Student: The target is major sperm protein from Trichinella.

Target sequence: MEKQKSTDNIFSKFGCALRLNEKEQESVLDQLLLTVNALKIRPTVYVDHISQLCISNPTAETVSFKIKTSRPRLLTVKPSCGFLLPTGMCKVLMRLQDSSNIPPEVQRDCITITFMVIPDGVVSVKASTVWQEMRNKEPIIRRMGIILPYGKETFLHVLMHTDLDKDATYLDDENDTTNEEEVPPKQNSE

Starting minibinder: SKKESKEKLKKAYEFAKKFILNQLKSNVGLDDKELDKVEKKMDKAYKKAAKKALEKLDKSDSIDDPEKPIEINLNATPDPDKKTASVEVTIKL

Predicted complex (target, then binder):
Amino acid sequence: MEKQKSTDNIFSKFGCALRLNEKEQESVLDQLLLTVNALKIRPTVYVDHISQLCISNPTAETVSFKIKTSRPRLLTVKPSCGFLLPTGMCKVLMRLQDSSNIPPEVQRDCITITFMVIPDGVVSVKASTVWQEMRNKEPIIRRMGIILPYGKETFLHVLMHTDLDKDATYLDDENDTTNEEEVPPKQNSE
Amino acid sequence: SKKESKEKLKKAYEFAKKFILNQLKSNVGLDDKELDKVEKKMDKAYKKAAKKALEKLDKSDSIDDPEKPIEINLNATPDPDKKTASVEVTIKL
């Protein structure tokens, strides 16, 4: 509940420290670029729908990202977390499973993307481990939700900051750190 | 505090605006002039929403936690025939 600005080295467990202050970190995060190919997703009974999210880091700093979906068994992303080295880019595959299993009352899905600046030395650790260690440490983050409507209308709907925290928490624990070929647990709902 | 809230709002808005304009360019094919027109519409909508949100904060007795999350909703609906997009911005403090 308390919102004290942390001056502690939140990366000390990894033997690293971030040199940037809060405003410098926010400036880095503000420069990140995202694009999604084919935001229009049309349910079909024949094949999975595949789209691509591209994340670009034009800065001189290393950034980590984590992606959660509103229905991790049906809307998957690979990779769901990772690092963006300075001037680096990552392509994330988004897959909507065969729409024959989408209940008719479901009118949309969403993905939530969270970013944080990390010290360069942290890249020797799995990104999922880094995010797990940060859960109680209040890193400086940028979070954006992208709504994926299933209707006939195409629109771009973006939610900034933390309004998706409630939804994102029940999407937790797909454990994207290990081999990504496992089927998500069916019991991830409360 | 009000200056900091206004700065946070602007930075969050600019980040989301950049994403939407990139999507209009790459997926709808708007050129730079058409994107400039959409951006101006978004900026106008943002200024109106931000002014209303900040005035509401000024007039209330501040019982709210000043570190409460800020929500900005940006909607852009492409109109390829007119080579534009309708836009809506709402801000919840």

Tutor: All the structures and outcomes here are computed predictions, and none has been tested by experiment.

Student: The first step is Ser5Asn, in the binder's first helix, where serine makes no steady contact with the target. Is predicted binding better, worse or the same?

Tutor: Far better, so this becomes the current lead. Asn5 rests against target Leu164 and Asp165 and hydrogen bonds to the Asp165 backbone. The pose shifts too: binder Ile70 pairs backbones with target Thr162, and binder Glu71 reaches target Leu159 and His161. The longer amide probably anchors this end of the helix, helping the binder's strand settle.

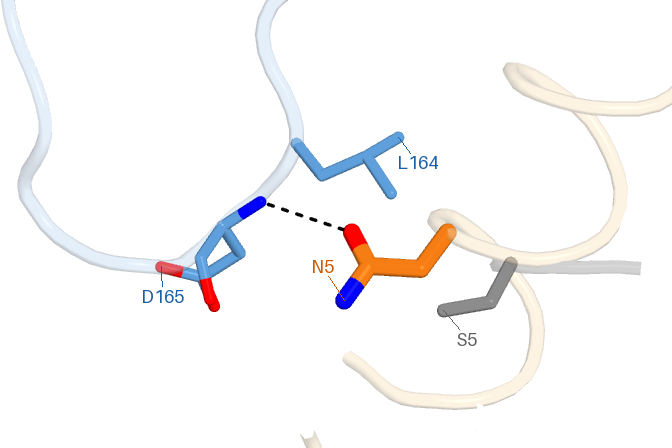
Ser5Asn beside target Leu164 and Asp165, with the old side chain gray, the new one orange and target residues blue. Here and below, any dashes link polar atoms that lie close in one sampled model; the description keeps to bonds found in a majority of the models.

Student: Binder Ala12 sits against target Met160. Is Ala12Phe predicted to improve on the current lead?

Tutor: No, it is a large setback, and no reliable bound arrangement emerges. The helix probably lies too close to the target here to admit a ring.

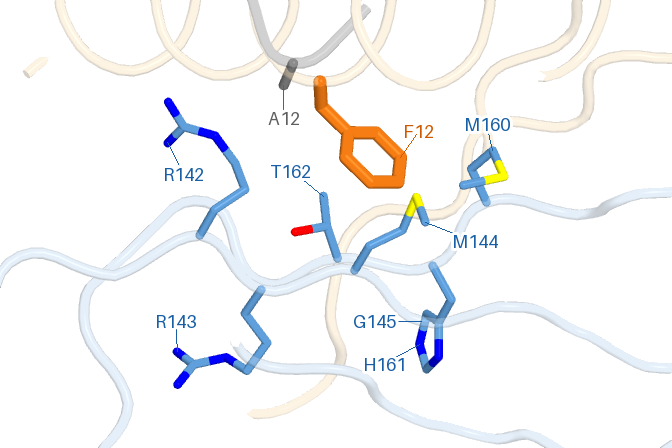
Ala12Phe with target Arg142, Met144, Met160 and Thr162.

Student: Binder Leu9 only grazes target Thr162 and Leu164. True or false: Leu9Phe and the current lead should bind about equally?

Tutor: False; predicted binding is worse. The ring leans on target Thr162 and some contacts appear elsewhere, but binder Glu71 loses its hydrogen bond to target His161. The extra bulk may disturb the binder's strand.

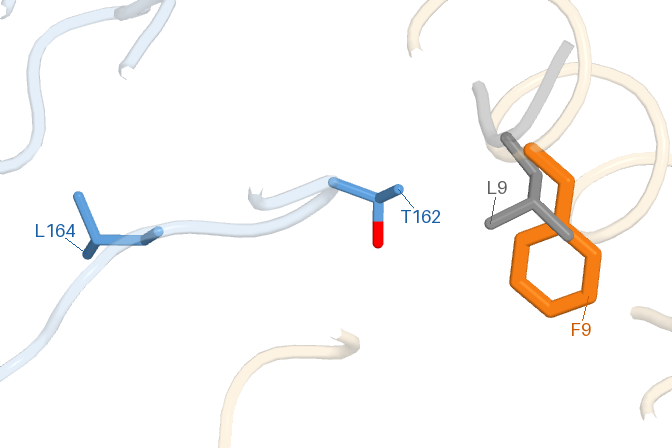
Leu9Phe beside target Thr162 and Leu164.

Student: Binder Ala16 also touches target Met160. With Ala16Asp, would binding be expected to suffer?

Tutor: Yes, severely, with no dependable pose. Aspartate would likely bury a negative charge against a hydrophobic surface, giving up water with nothing to compensate.

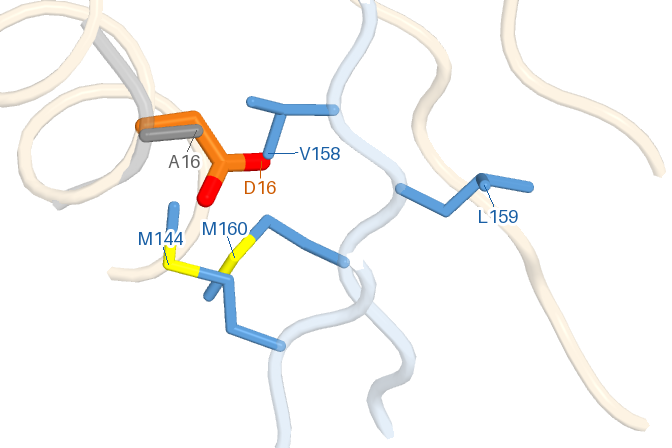
Ala16Asp laid onto the earlier design's pose, near target Met144, Val158 and Met160.

Student: Binder Lys8 forms a salt bridge with target Glu22. Does Lys8Thr come out better, worse or the same?

Tutor: Far worse in the prediction, which cannot place the binder with confidence. Threonine lacks lysine's charge and reach, and its branching suits helices poorly; any of these could contribute.

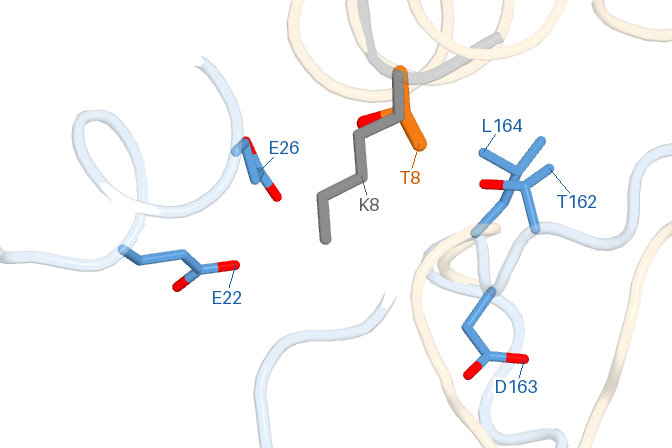
Lys8Thr laid onto the earlier design's pose, near target Glu22, Asp163 and Leu164.

Student: Binder Phe15 nestles among target Asp30, Leu32, Leu34, Arg142, Met144 and Met160. Is Phe15Ile a predicted improvement?

Tutor: No, it falls far behind, and its position on the target is uncertain. Hydrophobicity alone seems insufficient: a shorter, branched side chain probably cannot span the pocket as the flat ring does.

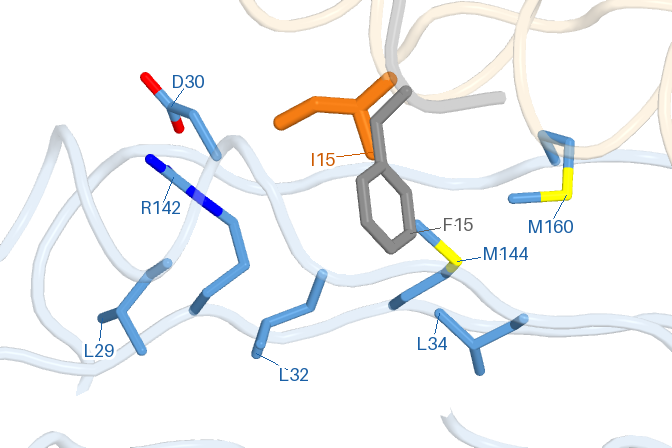
Phe15Ile among target Asp30, Leu32, Leu34, Arg142, Met144 and Met160.

Student: Binder Phe19 covers target Leu34, Val36, Met144, Ile146 and Val158. Suppose I claim Phe19Leu binds about as well as the current lead. True or false?

Tutor: False; it is predicted to bind far worse, with no convincing complex. Leucine is probably too small to cover this broad hydrophobic patch.

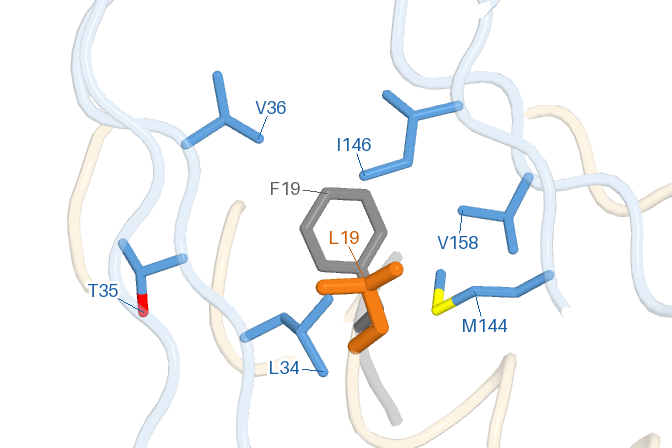
Phe19Leu among target Leu34, Val36, Met144, Ile146 and Val158.

Student: Leu57, in the binder's second helix, just brushes target Leu164. Would Leu57Gln hurt predicted binding?

Tutor: Yes, greatly. Gln57 makes no steady target contact, the hydrogen bond from binder Glu71 to target His161 disappears, and binder Asn73 leaves target Leu159. Leucine may support the binder's own packing and so position its strand, which would explain a large effect from so slight a contact.

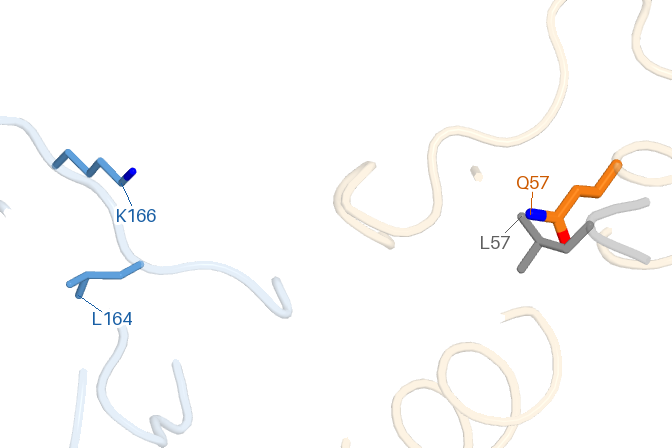
Leu57Gln near target Leu164 and Lys166.

Student: Binder Ile20 lies against target Leu156 and Val158. Is Ile20Met better, worse or the same?

Tutor: Predicted binding is far worse. Methionine keeps only the Leu156 contact, while binder Phe15 loses target Leu34 and binder Leu24 loses target Leu156. Isoleucine's stiffer, branched shape may seat the helix better than a flexible chain can.

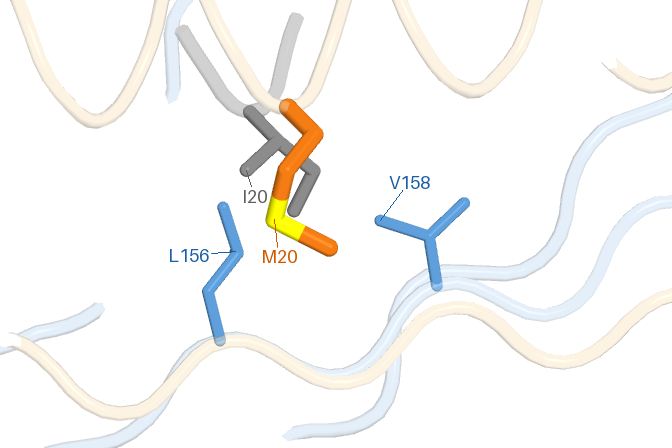
Ile20Met beside target Leu156 and Val158.

Student: Back at binder Ala16, against target Met160, is Ala16Phe expected to improve on the current lead?

Tutor: No, it is much poorer and finds no trustworthy pose. With both aspartate and a hydrophobic ring faring badly, the simplest inference is that only a small side chain fits.

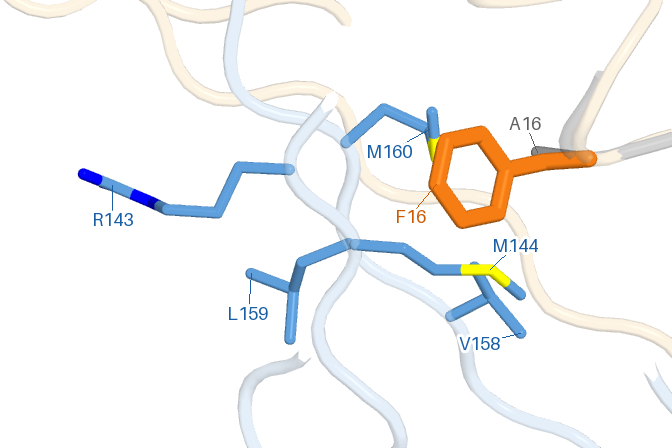
Ala16Phe laid onto the earlier design's pose, near target Met144, Val158 and Met160.

Student: Leu74, in the binder's first strand, pairs its backbone with target Val158. True or false: Leu74Tyr leaves binding about equal?

Tutor: False; modelled binding is far worse. Tyrosine keeps the pairing and adds packing against target Val158 and Met160. But despite some gains along the helix, binder Phe15, Lys18 and Leu24 lose contacts with target Leu34, Leu32 and Leu156, respectively. The ring may nudge the helix out of place.

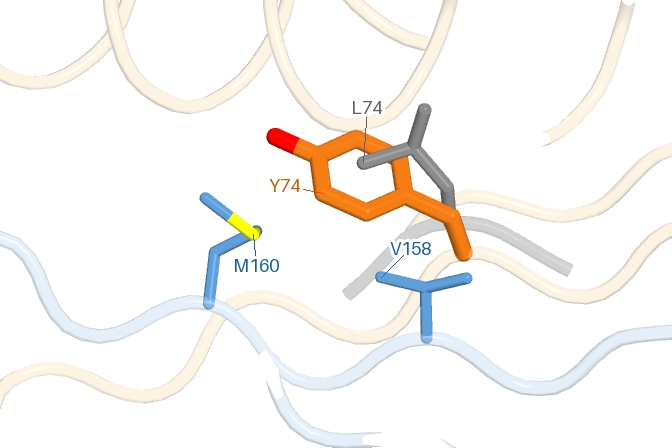
Leu74Tyr beside target Val158 and Met160.

Student: Next door, binder Asn75 skims target Phe155, Leu156 and His157. Would binding suffer with Asn75Lys?

Tutor: No, it is predicted to improve, and the swap joins Ser5Asn in the current lead. Lys75 lies along target Phe155 and His157, probably because its long chain reaches those rings better. Elsewhere, binder Lys8 gains contacts with target Asp163 and Leu164, and binder Gln23 with target Thr35.

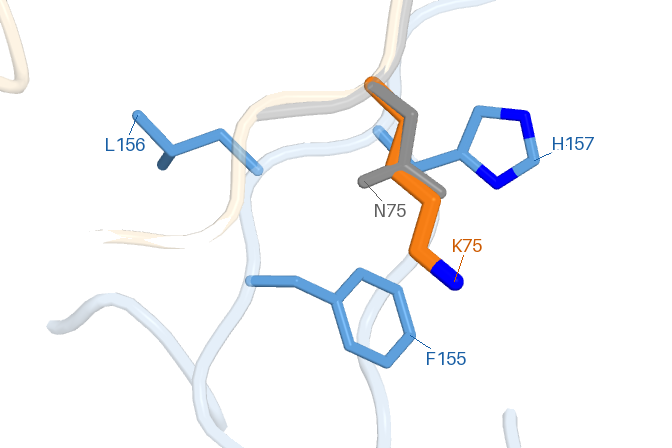
Asn75Lys beside target Phe155, Leu156 and His157.

Student: Binder Lys8 now touches target Leu164 and hydrogen bonds to the target's Asp163 backbone. Is Lys8Gln better, worse or the same?

Tutor: Far worse, by prediction. Gln8 merely grazes target Thr162, binder Phe15 loses target Leu34, and binder Lys18 loses its bond to target Leu32. Since threonine also does badly, a long, positive side chain seems to suit these acidic surroundings.

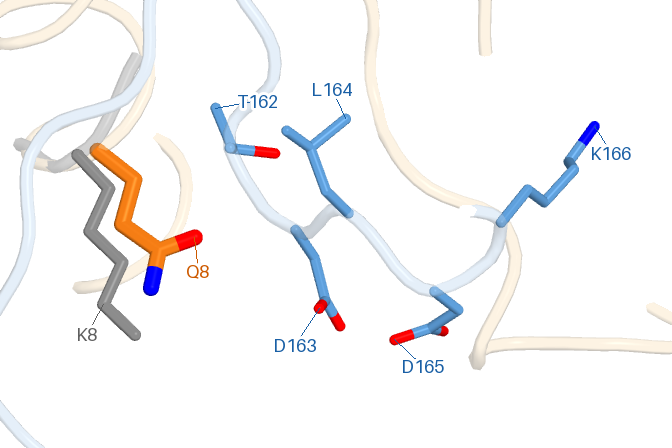
Lys8Gln near target Thr162, Asp163, Leu164 and Asp165.

Student: Binder Lys11 makes a salt bridge with target Glu26. Is Lys11Arg predicted to be an improvement?

Tutor: Yes, and it is carried into the current lead. Arg11 presses against target Glu26 and forms salt bridges with both it and Asp30, although binder Lys8 loses its bond to target Asp163. Arginine's broad charged group probably helps by spanning two acids.

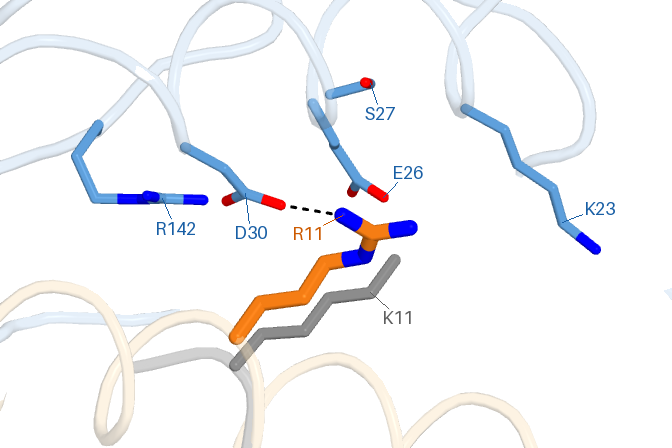
Lys11Arg near target Glu26, Asp30 and Arg142.

Student: Binder Phe19 still covers the patch around target Val36 and Met144. True or false: Phe19Trp binds about as well as the current lead?

Tutor: False; computed binding is far worse. Tryptophan keeps those contacts and adds a hydrogen bond to the target's Leu34 backbone. However, binder Asn5, Phe15 and Lys18 each lose a contact, and binder Arg11 comes close to the likewise positive target Arg142. The larger ring probably displaces the helix.

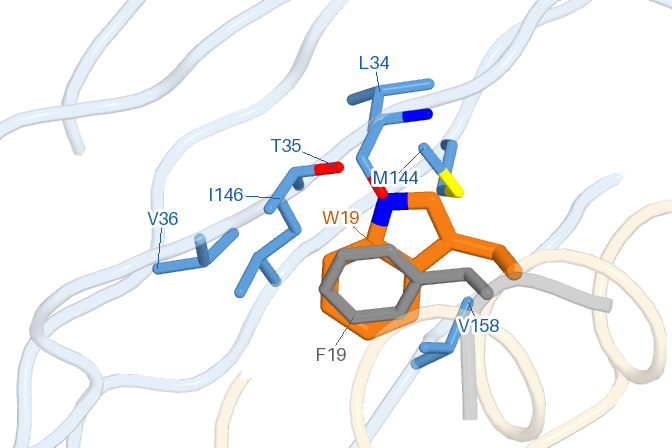
Phe19Trp among target Leu34, Val36, Met144, Ile146 and Val158.

Student: With Phe19Tyr on that same patch, would binding suffer?

Tutor: No, it is expected to hold about steady, and the current lead keeps phenylalanine. Tyrosine touches the same residues, and binder Val28 picks up target Leu39. Taken with leucine and tryptophan, this suggests a preference for a single six-membered ring.

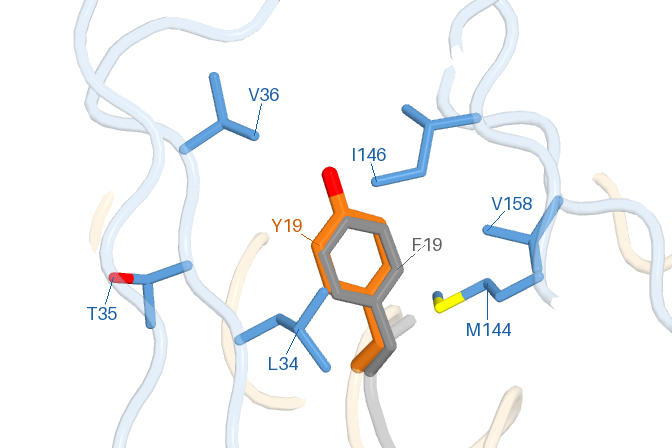
Phe19Tyr among target Leu34, Val36, Met144, Ile146 and Val158.

Student: Binder Glu4 has no lasting contact with the target. Is Glu4Lys better, worse or the same?

Tutor: About the same in the prediction, so glutamate stays. Lys4 only brushes target Glu22; binder Pro69 gains target His161, while binder Arg11 loses its salt bridge to target Glu26. The position may be too peripheral for its charge to matter much.

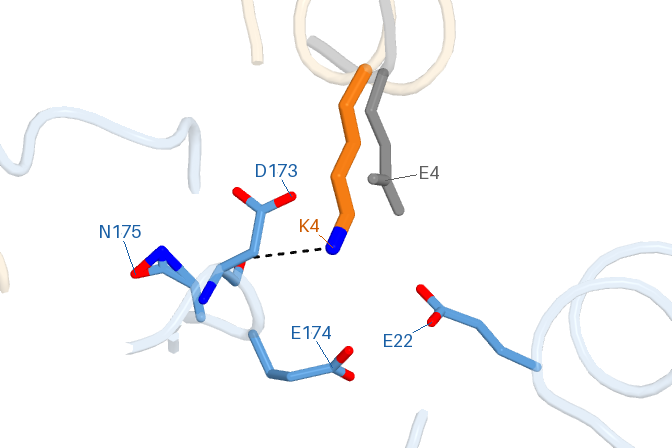
Glu4Lys near target Glu22, Asp173, Glu174 and Asn175.

Student: Binder Phe15 fills the pocket that includes target Asp30, Leu34, Arg142 and Met160. Is Phe15Lys a predicted improvement?

Tutor: No, it is a major loss, with no reliable placement on the target. Like isoleucine, lysine probably cannot replace the ring's broad surface, and it would also bring a charge into a largely hydrophobic pocket beside target Arg142.

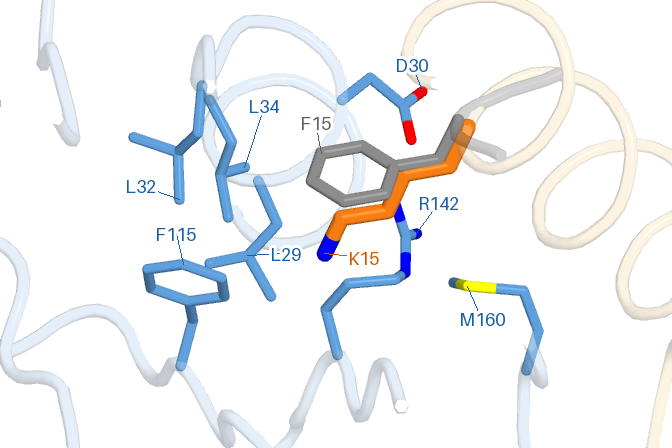
Phe15Lys laid onto the earlier design's pose, among target Asp30, Leu32, Leu34, Arg142 and Met160.

Student: Which design ranks highest overall?

Tutor: The one combining Ser5Asn, Asn75Lys and Lys11Arg. It is predicted to bind far better than the starting design, with a confidently modelled interface.

Its sequence: SKKENKEKLKRAYEFAKKFILNQLKSNVGLDDKELDKVEKKMDKAYKKAAKKALEKLDKSDSIDDPEKPIEINLKATPDPDKKTASVEVTIKL

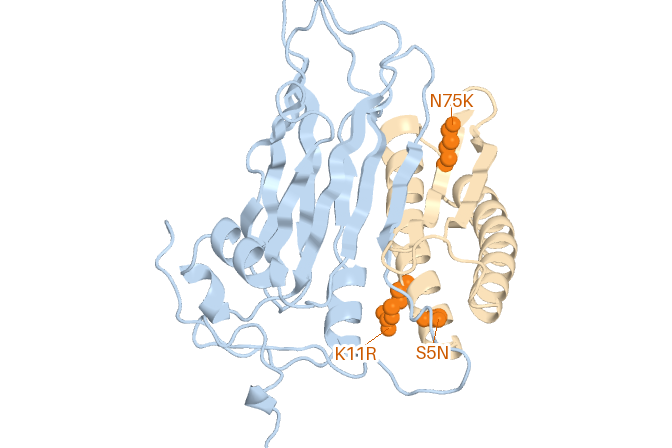
The whole final complex, with the target pale blue, the binder pale orange and side chains that differ from the start as orange spheres.

Student: So what does this target want from a binder?

Tutor: The predictions favor a helix fitted closely to the target's hydrophobic face, alongside a strand whose Ile70, Ile72, Leu74 and Ala76 pair backbones with target Thr162, Met160, Val158 and Leu156. On the binder's helix, they favor phenylalanine at 15, phenylalanine or tyrosine at 19, branched isoleucine at 20 and small alanines at 12 and 16, with Leu57 as likely support from the second helix.

Around that core, they favor polar binder side chains with enough reach: Asn5 for the target's Asp165 backbone, Lys8 near its acidic residues, Arg11 for its Glu26 and Asp30, and Lys75 along its Phe155 and His157.

They disfavor added bulk at binder positions 9, 12, 16 and 74, charge at 15 or 16, losing either central ring, tryptophan at 19, and neutral replacements for Lys8. A new local contact is not expected to pay if it unseats the rest of the interface.